# Minibinder substitutions against a putative quinol monooxygenase

The target was a putative quinol monooxygenase from Pseudomonas.

Target sequence: MNSTHLTVIRAQSDCAERLGVRLHDLLAPARAQAGCLGFEIRQAADDPMAWWLSGTWGSPGAMQQYFAAPWLQRVLDQALAEGLIGSLACPEQAA

Starting binder: SFEEAKARLVAEARERQEREMNEAVDEVRRRLRERGYSEEEVEEVANALKAMYYFLPSVHIKREIYELRAEFEAAAQ

Co-folded model of the target and the binder:
């Protein structure tokens, strides 16, 4: 059963580009993780401060392992320590 | 104090997180059972959803703690 998620991370004032650089550190480890069918990072067209992280996983277990991954927490902790993150949400799958 | 404010912030966030997560996961369990999924499949999805729901509050709480610390440091000036 494929599992899909979306995470929206908004940058602090004047930090959109730096946040994007930090978040792109996630591409290689996410795409290399077992069960990853796709992982994308995209800056929102209508809000340059917002970054969209989306992933598609081959099973619920693979998605669970992604959200629990130490490398994910390390990248986000670094972005938090640098003051880059304004808000973070995982919107429900309304669409 | 900062430590007292941090402890209260964390406790309130954890209580809200647990309530919201349990409600959402239980609703998904109900819907999957109605569609005929096995109990093994239902619990696999439930565990993945729990991981997703804990991810957001964990990051949000860390951000709020950083902001709280900054407020206390500014007040000490």
């Amino acid at each position: 059963m494929n599992s899909t998620h979306l995470t929206v991370i908004r940058a602090q004032s004047d930090c959109a580009e730096r946040l994007g650089v930090r978040l792109h550190d996630l591409l290689a480890p996410a795409r290399a993780q077992a069960g990853c069918l796709g992982f994308e990072i995209r800056q929102a067209a209508d809000d340059p401060m917002a970054w969209w992280l989306s992933g598609t996983w081959g099973s619920p277990g693979a998605m669970q392992q992604y959200f629990a991954a130490p490398w994910l927490q390390r990248v986000l902790d670094q972005a938090l320590a640098e003051g880059l993150i304004g808000s973070l949400a995982c919107p429900e799958q309304a669409a | 104090s900062f430590e007292e404010a941090k402890a209260r912030l964390v406790a309130e966030a954890r209580e809200r997180q647990e309530r919201e997560m349990n409600e959402a996961v239980d609703e998904v369990r109900r819907r999957l059972r109605e569609r005929g999924y096995s109990e093994e499949e239902v619990e696999e999805v439930a565990n993945a959803l729990k991981a997703m729901y804990y991810f957001l509050p964990s990051v949000h709480i860390k951000r709020e703690i950083y902001e709280l610390r900054a407020e206390f440091e500014a007040a000490a000036q």

All structures and binding effects described here were computed, and none were measured.

## His60→Val

The first mutant carried His60→Val in the binder's second helix, where histidine had only grazed target Ser87 and Leu88. It was predicted to strengthen binding and replaced the starting design as the incumbent, the design to beat. Valine kept only a faint contact with target Leu88. A small nonpolar group may have suited this edge better, though the contacts offered little explanation.

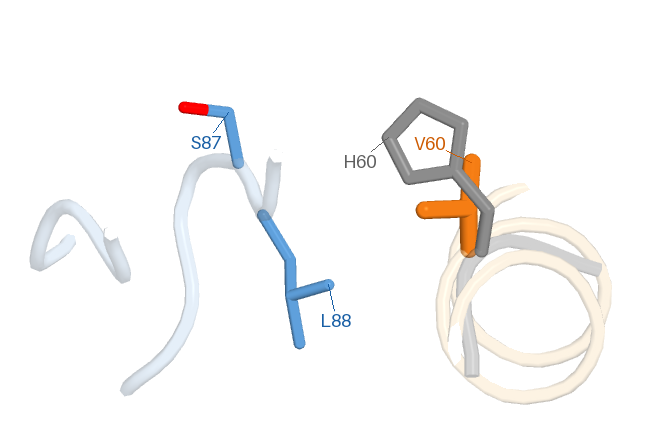
His60→Val near target Ser87 and Leu88, with the old side chain gray, the new one orange and target residues blue. Throughout, dashed lines are the polar contacts of just the one model drawn; only those that persist from model to model count as bonds in the text.

## Glu41→Val and Ala51→Asn

Both substitutions lay in helix 2, where Glu41 had rested against target Met1 and Ala51 against target Gln64. The model found this mutant much less likely to bind, and it was dropped. No reliable bound structure emerged. Asparagine may have crowded a close approach, and both new residues are poorer helix formers, so either could have been responsible.

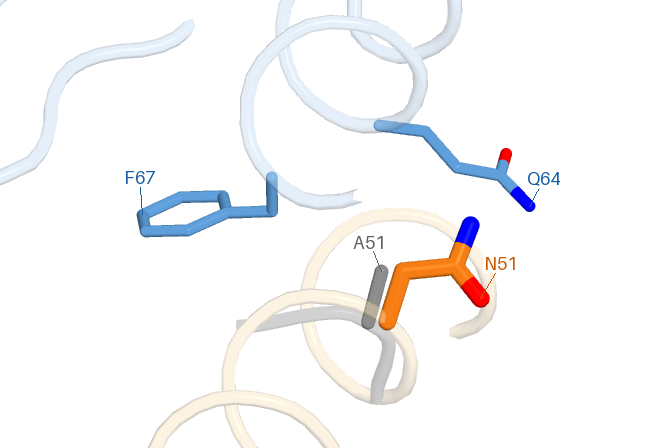
Ala51→Asn, overlaid on the earlier pose, with target Gln64 and Phe67.

## Arg16→Glu, Glu20→Arg, Arg63→Leu and Glu67→Gln

Of these binder residues, only Arg63 in helix 2 had held a steady contact, lying against target Leu80 and Ile85 and hydrogen bonding to the backbone of Ile85 and Gly86. The mutant was superior by the score and became the incumbent.

Leu63 kept the packing without the hydrogen bonds, Gln67 brushed target Gly86, and positions 16 and 20 stayed clear. Binder Arg31 lost a salt bridge to target Glu92. Leucine plausibly suited the greasy patch without bringing a charge to it, but its share of the gain was not isolated.

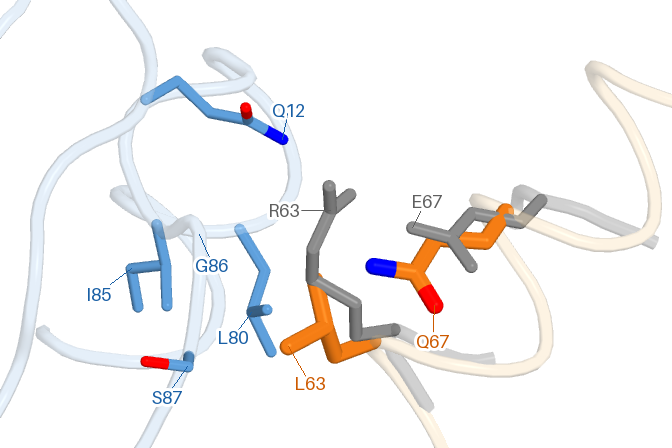
Arg63→Leu and Glu67→Gln near target Leu80, Ile85, Gly86 and Ser87.

## Ala11→Pro and Leu56→Glu

Ala11 sat in helix 1, off the interface, while Leu56 in helix 2 had packed against target Leu88 and Cys90. The pair was predicted to weaken binding severely and was discarded. The model could not place the binder with confidence. Proline lacks the backbone NH that a helix needs, so it may have disturbed the fold, and this mutant could not reveal what the glutamate did by itself.

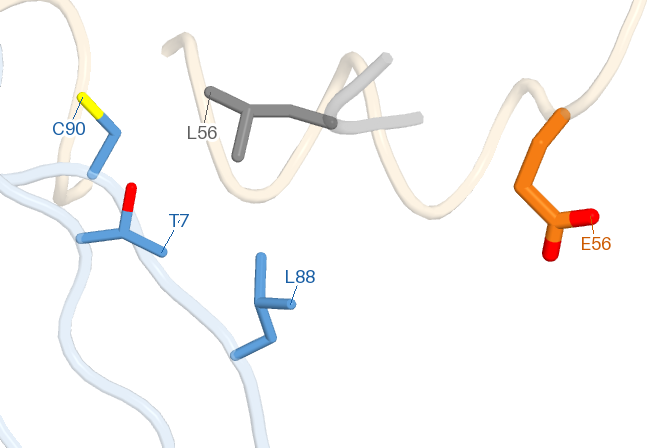
Leu56→Glu, overlaid on the earlier pose, with target Thr7, Leu88 and Cys90.

## Tyr37→Arg, Asn47→Pro, Ala51→Glu and Tyr66→Val

Tyr37, in the binder's connecting loop, had leaned on target Met1. Along helix 2, Asn47 had skimmed target Gln64, Ala51 had packed against it, and Tyr66 had met target Leu80. This mutant was far inferior by the score, so the incumbent stayed.

There was no trustworthy pose to inspect. A proline inside the binding helix was the obvious suspect, although enlarging Ala51 or removing the tyrosines could also have contributed.

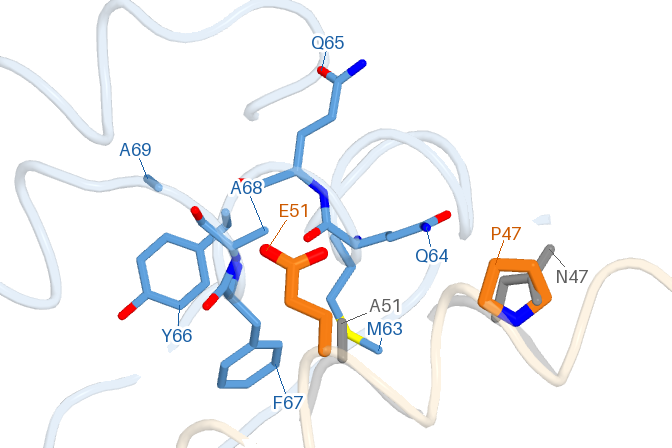
Ala51→Glu and Asn47→Pro, overlaid on the earlier pose, beside target Met63 through Ala69.

## Leu56→Glu and Tyr66→Arg

Here binder Leu56 had been against target Leu88 and Cys90, and Tyr66 against target Leu80. By the model, the mutant was more likely to bind, and both substitutions were kept.

Glu56 lay along target Leu88, Ala89 and Cys90 and hydrogen bonded to the Cys90 backbone. Arg66 bonded to the backbone of target Leu80, while binder Phe55 gained contacts with Leu88 and Cys90. Long polar side chains can pack with their stems while their tips reach backbone groups, which may explain the gain. Since glutamate was accommodated here, Pro11 was the likelier cause of the earlier setback.

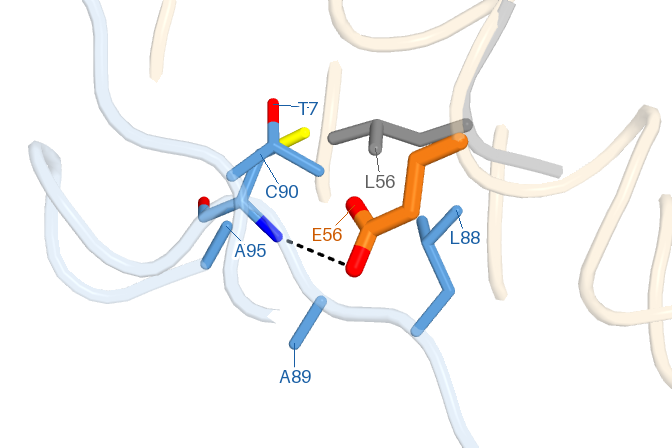
Leu56→Glu with target Thr7, Leu88, Ala89 and Cys90.

## Arg20→Lys, Leu49→Asn, Phe55→Leu and Lys62→Met

Binder Phe55 had nestled among target Phe67, Leu72, Leu76, Leu88 and Cys90. Lys62 had formed a salt bridge with target Asp77 and packed on Leu80. Leu49 had only brushed target Met63, and Arg20 had no lasting contact. Predicted binding weakened sharply, and the mutant was rejected.

Leu55 reached only target Phe67 and Leu76, and Met62 lost the salt bridge and scarcely met Leu80. Binder Glu56 and Val59 also lost packing, against target Cys90 and Leu76 respectively. An underfilled hydrophobic patch and a missing charge pair probably both mattered.

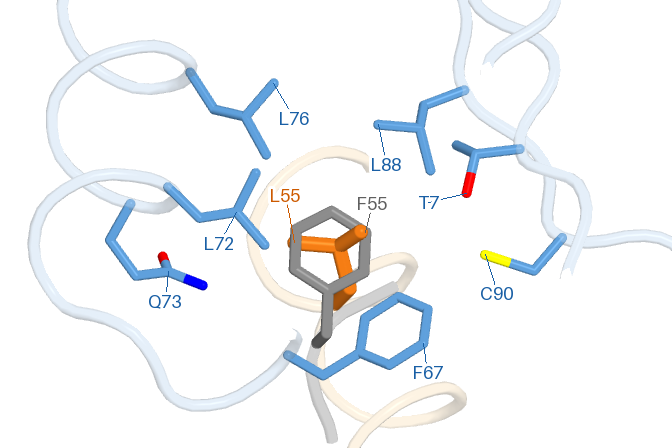
Phe55→Leu among target Phe67, Leu72, Leu76, Leu88 and Cys90.

## Arg20→Gln, Glu56→Met, Leu63→Phe and Arg66→Gln

In the incumbent, Glu56 had run along target Leu88 to Cys90, Leu63 had touched target Leu80, Ile85 and Ser87, and Arg66 had bonded to the Leu80 backbone. Arg20 had no steady partner. The score put this mutant far below the incumbent, which was retained.

Met56 met target Pro91 instead, without the Cys90 hydrogen bond. Phe63 still packed against Leu80 and Ile85, Gln66 kept the backbone bond, and Gln20 grazed Cys90. Binder Ala48, Met52 and Phe55 lost contacts with target Met63, Cys90 and Leu88 respectively, suggesting that the helix had become less well seated.

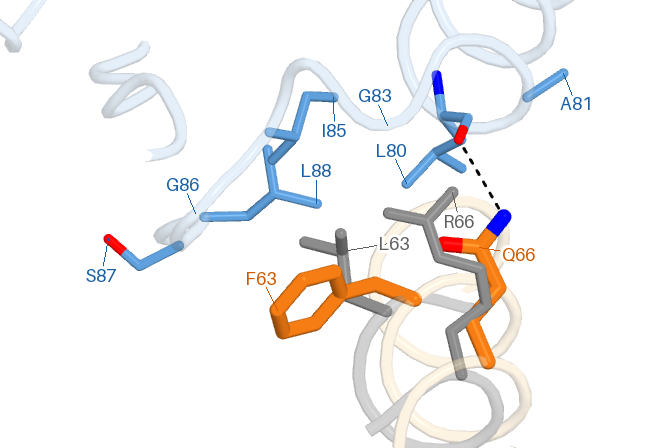
Leu63→Phe and Arg66→Gln near target Leu80, Ala81, Ile85 and Gly86.

## Arg31→Lys, Met52→Ala, Phe55→Met and Arg66→Lys

Binder Met52 had covered target Phe67 and Cys90, beside Phe55 in the hydrophobic patch. Arg66 had bonded to the target's Leu80 backbone, and Arg31 had no stable contact. This combination was much less likely to bind, by the model, and was not kept. It yielded no dependable pose. Shrinking Met52 while removing the neighboring aromatic ring probably stripped too much from the interface's center.

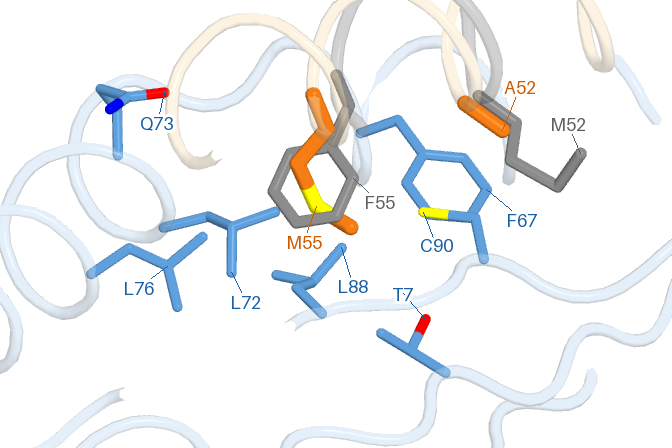
Phe55→Met and Met52→Ala near target Phe67, Leu72, Leu76, Leu88 and Cys90.

## Glu71→Ala

Glu71, late in helix 2, had made no steady contact with the target. Predicted binding was essentially unchanged, and the incumbent stood. Alanine made no contact either, consistent with a position that mainly needed to stay helical.

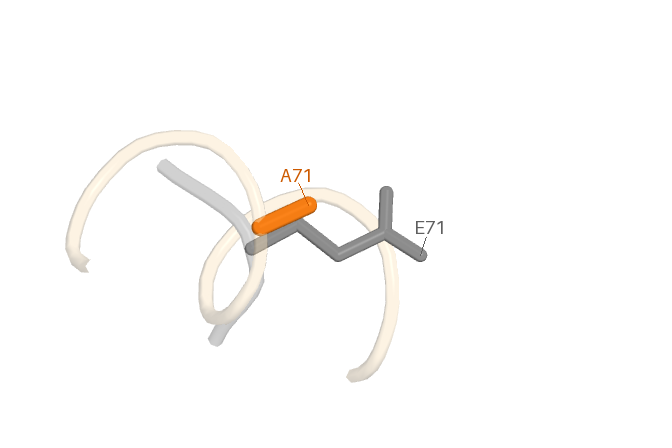
Glu71→Ala, with no target residue close enough to draw.

## Gln17→Phe and Arg35→Gln

Neither of these helix 1 residues had steadily touched the target. The mutant was predicted to strengthen binding and took over as the incumbent.

The new side chains also stayed off the target. Binder Tyr53, however, gained a hydrogen bond to target Glu92, and Arg66 moved its backbone bond from target Leu80 to Ile85. Any effect was presumably indirect, perhaps through how the binder's helices sat together.

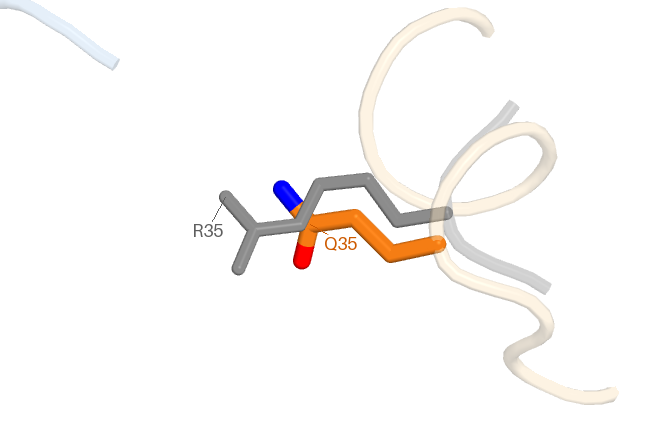
Arg35→Gln, with no target residue close enough to draw.

## Glu15→Arg and Pro57→Ala

Glu15 in helix 1 and Pro57 in helix 2 had both lacked a regular target partner. The result was superior by the score, and both substitutions were carried forward.

Neither new residue engaged the target, but binder Ala48 gained packing on target Gln64 and Met52 on target Met63, while Val60 lost contact with Leu88. Removing a proline from the middle of the binding helix may have regularized it, although Arg15 could have helped too.

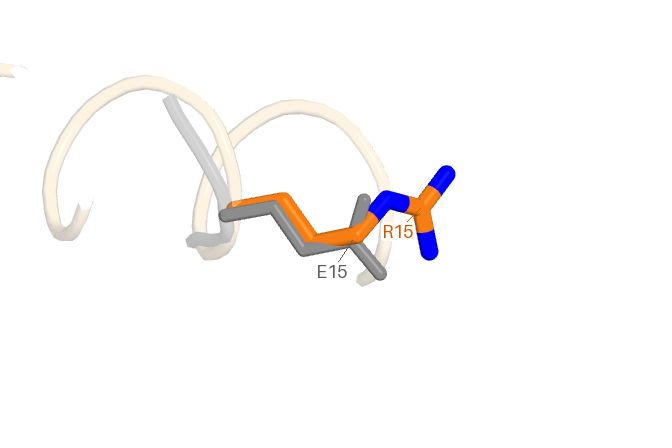
Glu15→Arg, with no target residue close enough to draw.

## Ala48→Met, Glu56→Pro, Lys62→Gln and Arg66→Glu

All four lay on the binding helix. Ala48 had fitted against target Pro60, Met63 and Gln64, and Glu56 against Leu88 to Cys90. Lys62 had paired with target Asp77, and Arg66 had bonded to the Ile85 backbone. The model predicted much weaker binding, and the mutant was set aside.

Met48 lost target Gln64, Pro56 lost Ala89, Gln62 lost the salt bridge, and Glu66 merely grazed Leu80. The binder's Tyr37 and Val45 came off target Met1, and Met52 came off Cys90. Added bulk, a helix-breaking residue and lost positive charge near Asp77 were all plausible causes.

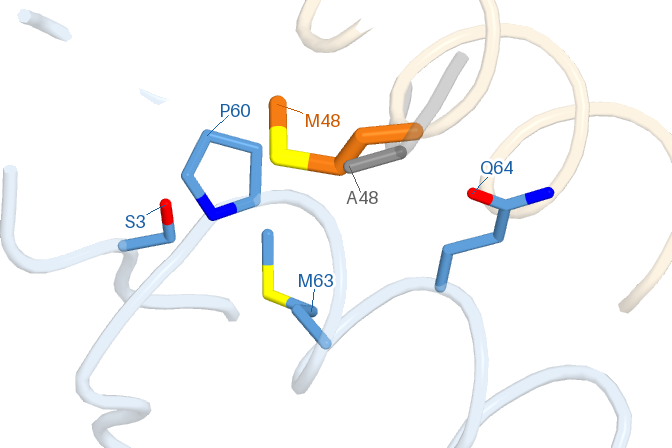
Ala48→Met with target Ser3, Pro60, Met63 and Gln64.

## Ala13→Leu and Val45→Ala

Ala13 in helix 1 had been off the interface, whereas Val45 in helix 2 had packed against target Met1 and Pro60. The score was about level, leaving the incumbent in place.

Ala45 touched both only lightly, but binder Leu32 now met target Met1, perhaps compensating. Leu13 stayed clear. Binder Met52 lost target Met63, and Arg66 switched back to the Leu80 backbone.

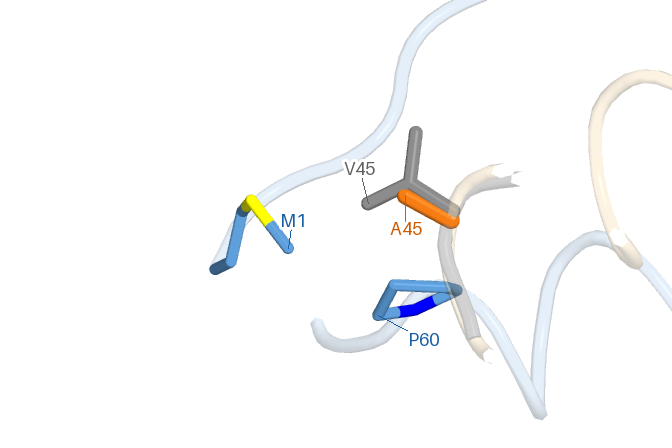
Val45→Ala with target Met1 and Pro60.

## Val45→Ala and Glu71→Ala

This mutant trimmed binder Val45, the partner of target Met1 and Pro60, along with the noncontacting Glu71. It was about as likely to bind, by the model, and was not adopted. Again Ala45 made only faint contact, Leu32 reached target Met1, and Met52 left Met63. Arg66 lost its Ile85 bond without evident cost, suggesting that this bond was dispensable.

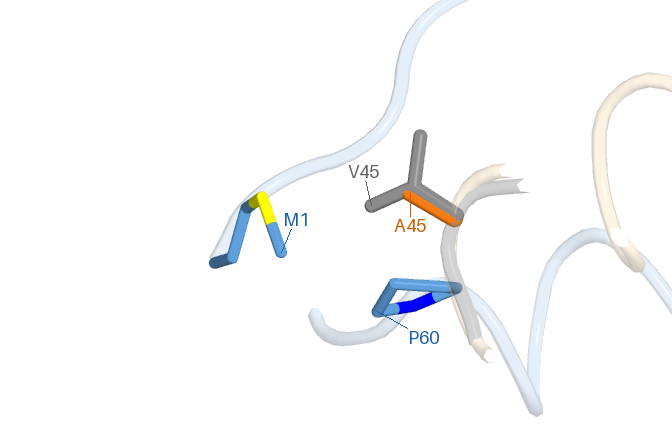
Val45→Ala beside target Met1 and Pro60.

## Ser1→Met and Glu71→Ala

Neither the binder's N-terminal Ser1 nor its Glu71 had held a target contact. The pair was predicted to leave binding much the same, so the incumbent remained. Both replacements stayed off the target, and Arg66 again lost its bond to the Ile85 backbone with no apparent penalty.

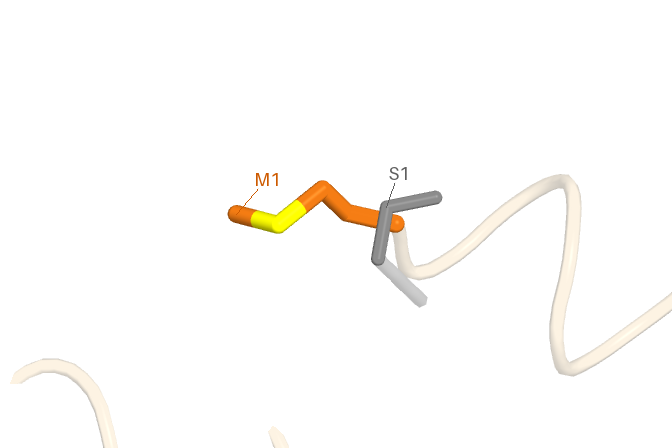
Binder Ser1→Met, with no target residue close enough to draw.

## Val45→Ala and Tyr54→Asn

Binder Val45 had rested on target Met1 and Pro60, while Tyr54, next to Phe55, had no steady contact. The mutant roughly tied by the score and was not retained. Asn54 stayed clear, and the other contacts shifted as they had with Val45→Ala and Glu71→Ala. The ring at position 54 apparently contributed little.

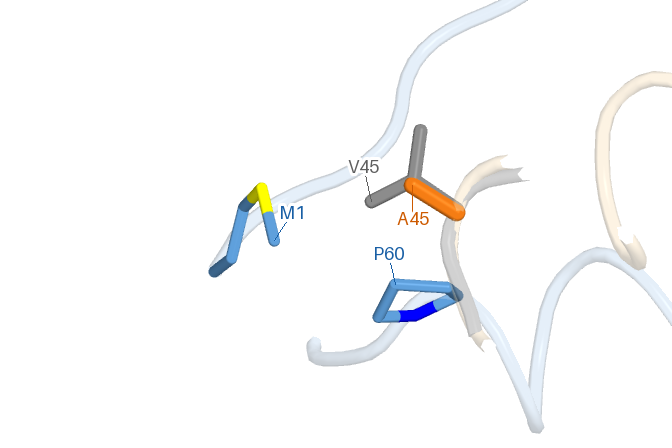
Val45→Ala near target Met1 and Pro60.

## Val28→Leu

Val28 in helix 1 had just brushed target Glu92. Predicted binding hardly moved, and the incumbent was kept. Leucine made no steady target contact and binder Ala48 lost its packing on target Gln64, so both contacts were probably minor.

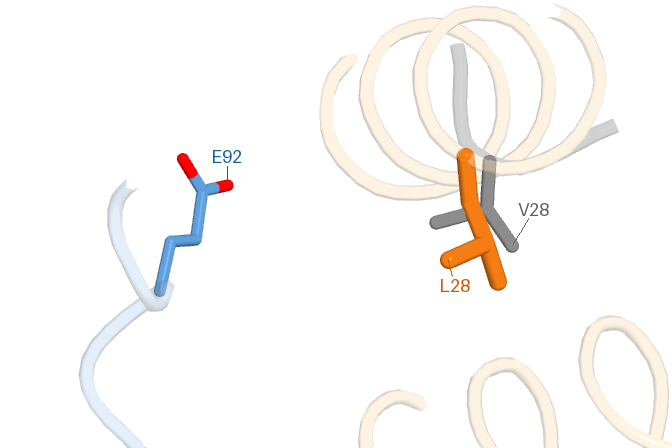
Val28→Leu with target Glu92.

## Asn47→Asp and Met52→Leu

Binder Asn47 had skimmed target Gln64, and Met52 had packed against target Met63, Phe67 and Cys90. The model rated the mutant about equally likely to bind, and it was not carried forward. Asp47 kept the light contact, while Leu52 held Phe67 and Cys90 but missed Met63. A similarly sized hydrophobic side chain seemed sufficient.

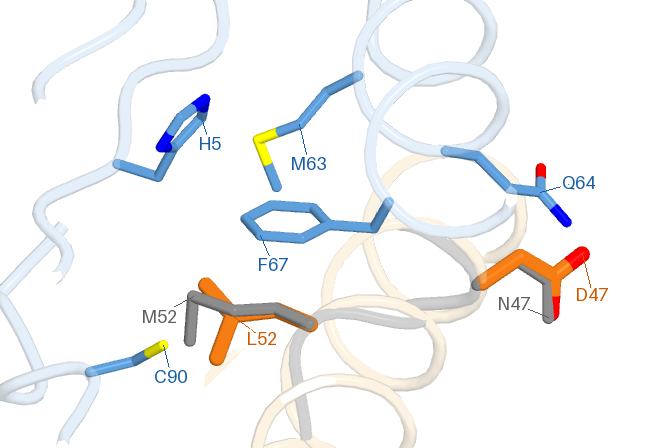
Met52→Leu and Asn47→Asp near target Met63, Gln64, Phe67 and Cys90.

## The final design

The best design was the incumbent established by Glu15→Arg and Pro57→Ala. It also carried Arg16→Glu, Gln17→Phe, Glu20→Arg, Arg35→Gln, Leu56→Glu, His60→Val, Arg63→Leu, Tyr66→Arg and Glu67→Gln. It was far superior to the starting binder by the score, with a confidently predicted interface.

Final binder: SFEEAKARLVAEARREFERRMNEAVDEVRRRLREQGYSEEEVEEVANALKAMYYFEASVVIKLEIRQLRAEFEAAAQ

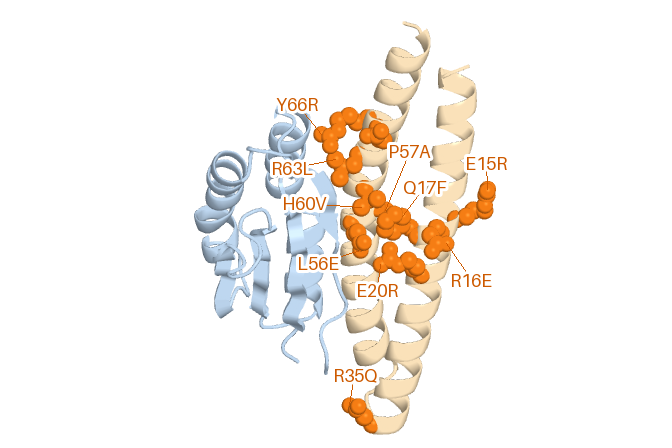
The final complex, with the target pale blue, the binder pale orange and side chains that differ from the start as orange spheres.

## What this target wants from a binder

The predictions favored an unbroken helix laid across the target's hydrophobic surface. At its center, binder Phe55 spanned target Phe67, Leu72, Leu76, Leu88 and Cys90, supported by methionine or leucine at 52. Val59 and Leu63 extended the nonpolar face toward target Leu80 and Ile85. Small residues at 48 and 51 sat close to target Gln64, while Tyr37, Glu44 and Val45 covered target Met1 and Pro60, with alanine tolerated at 45.

Around that core, the favored design used polar side chains: Lys62 paired with target Asp77, Ser58 bonded to target Gln73, and Glu56 lay along target Leu88 to Cys90. Arg66 reached the target backbone, though its exact partner seemed unimportant.

The predictions argued against prolines within either helix, replacing Phe55, shrinking Met52 to alanine, enlarging Ala48 or Ala51, and removing the charge at 62. Those warnings came from mutants with several substitutions, so each remained an inference. Positions off the interface also deserved attention, since some predicted gains came from residues with no steady target contact.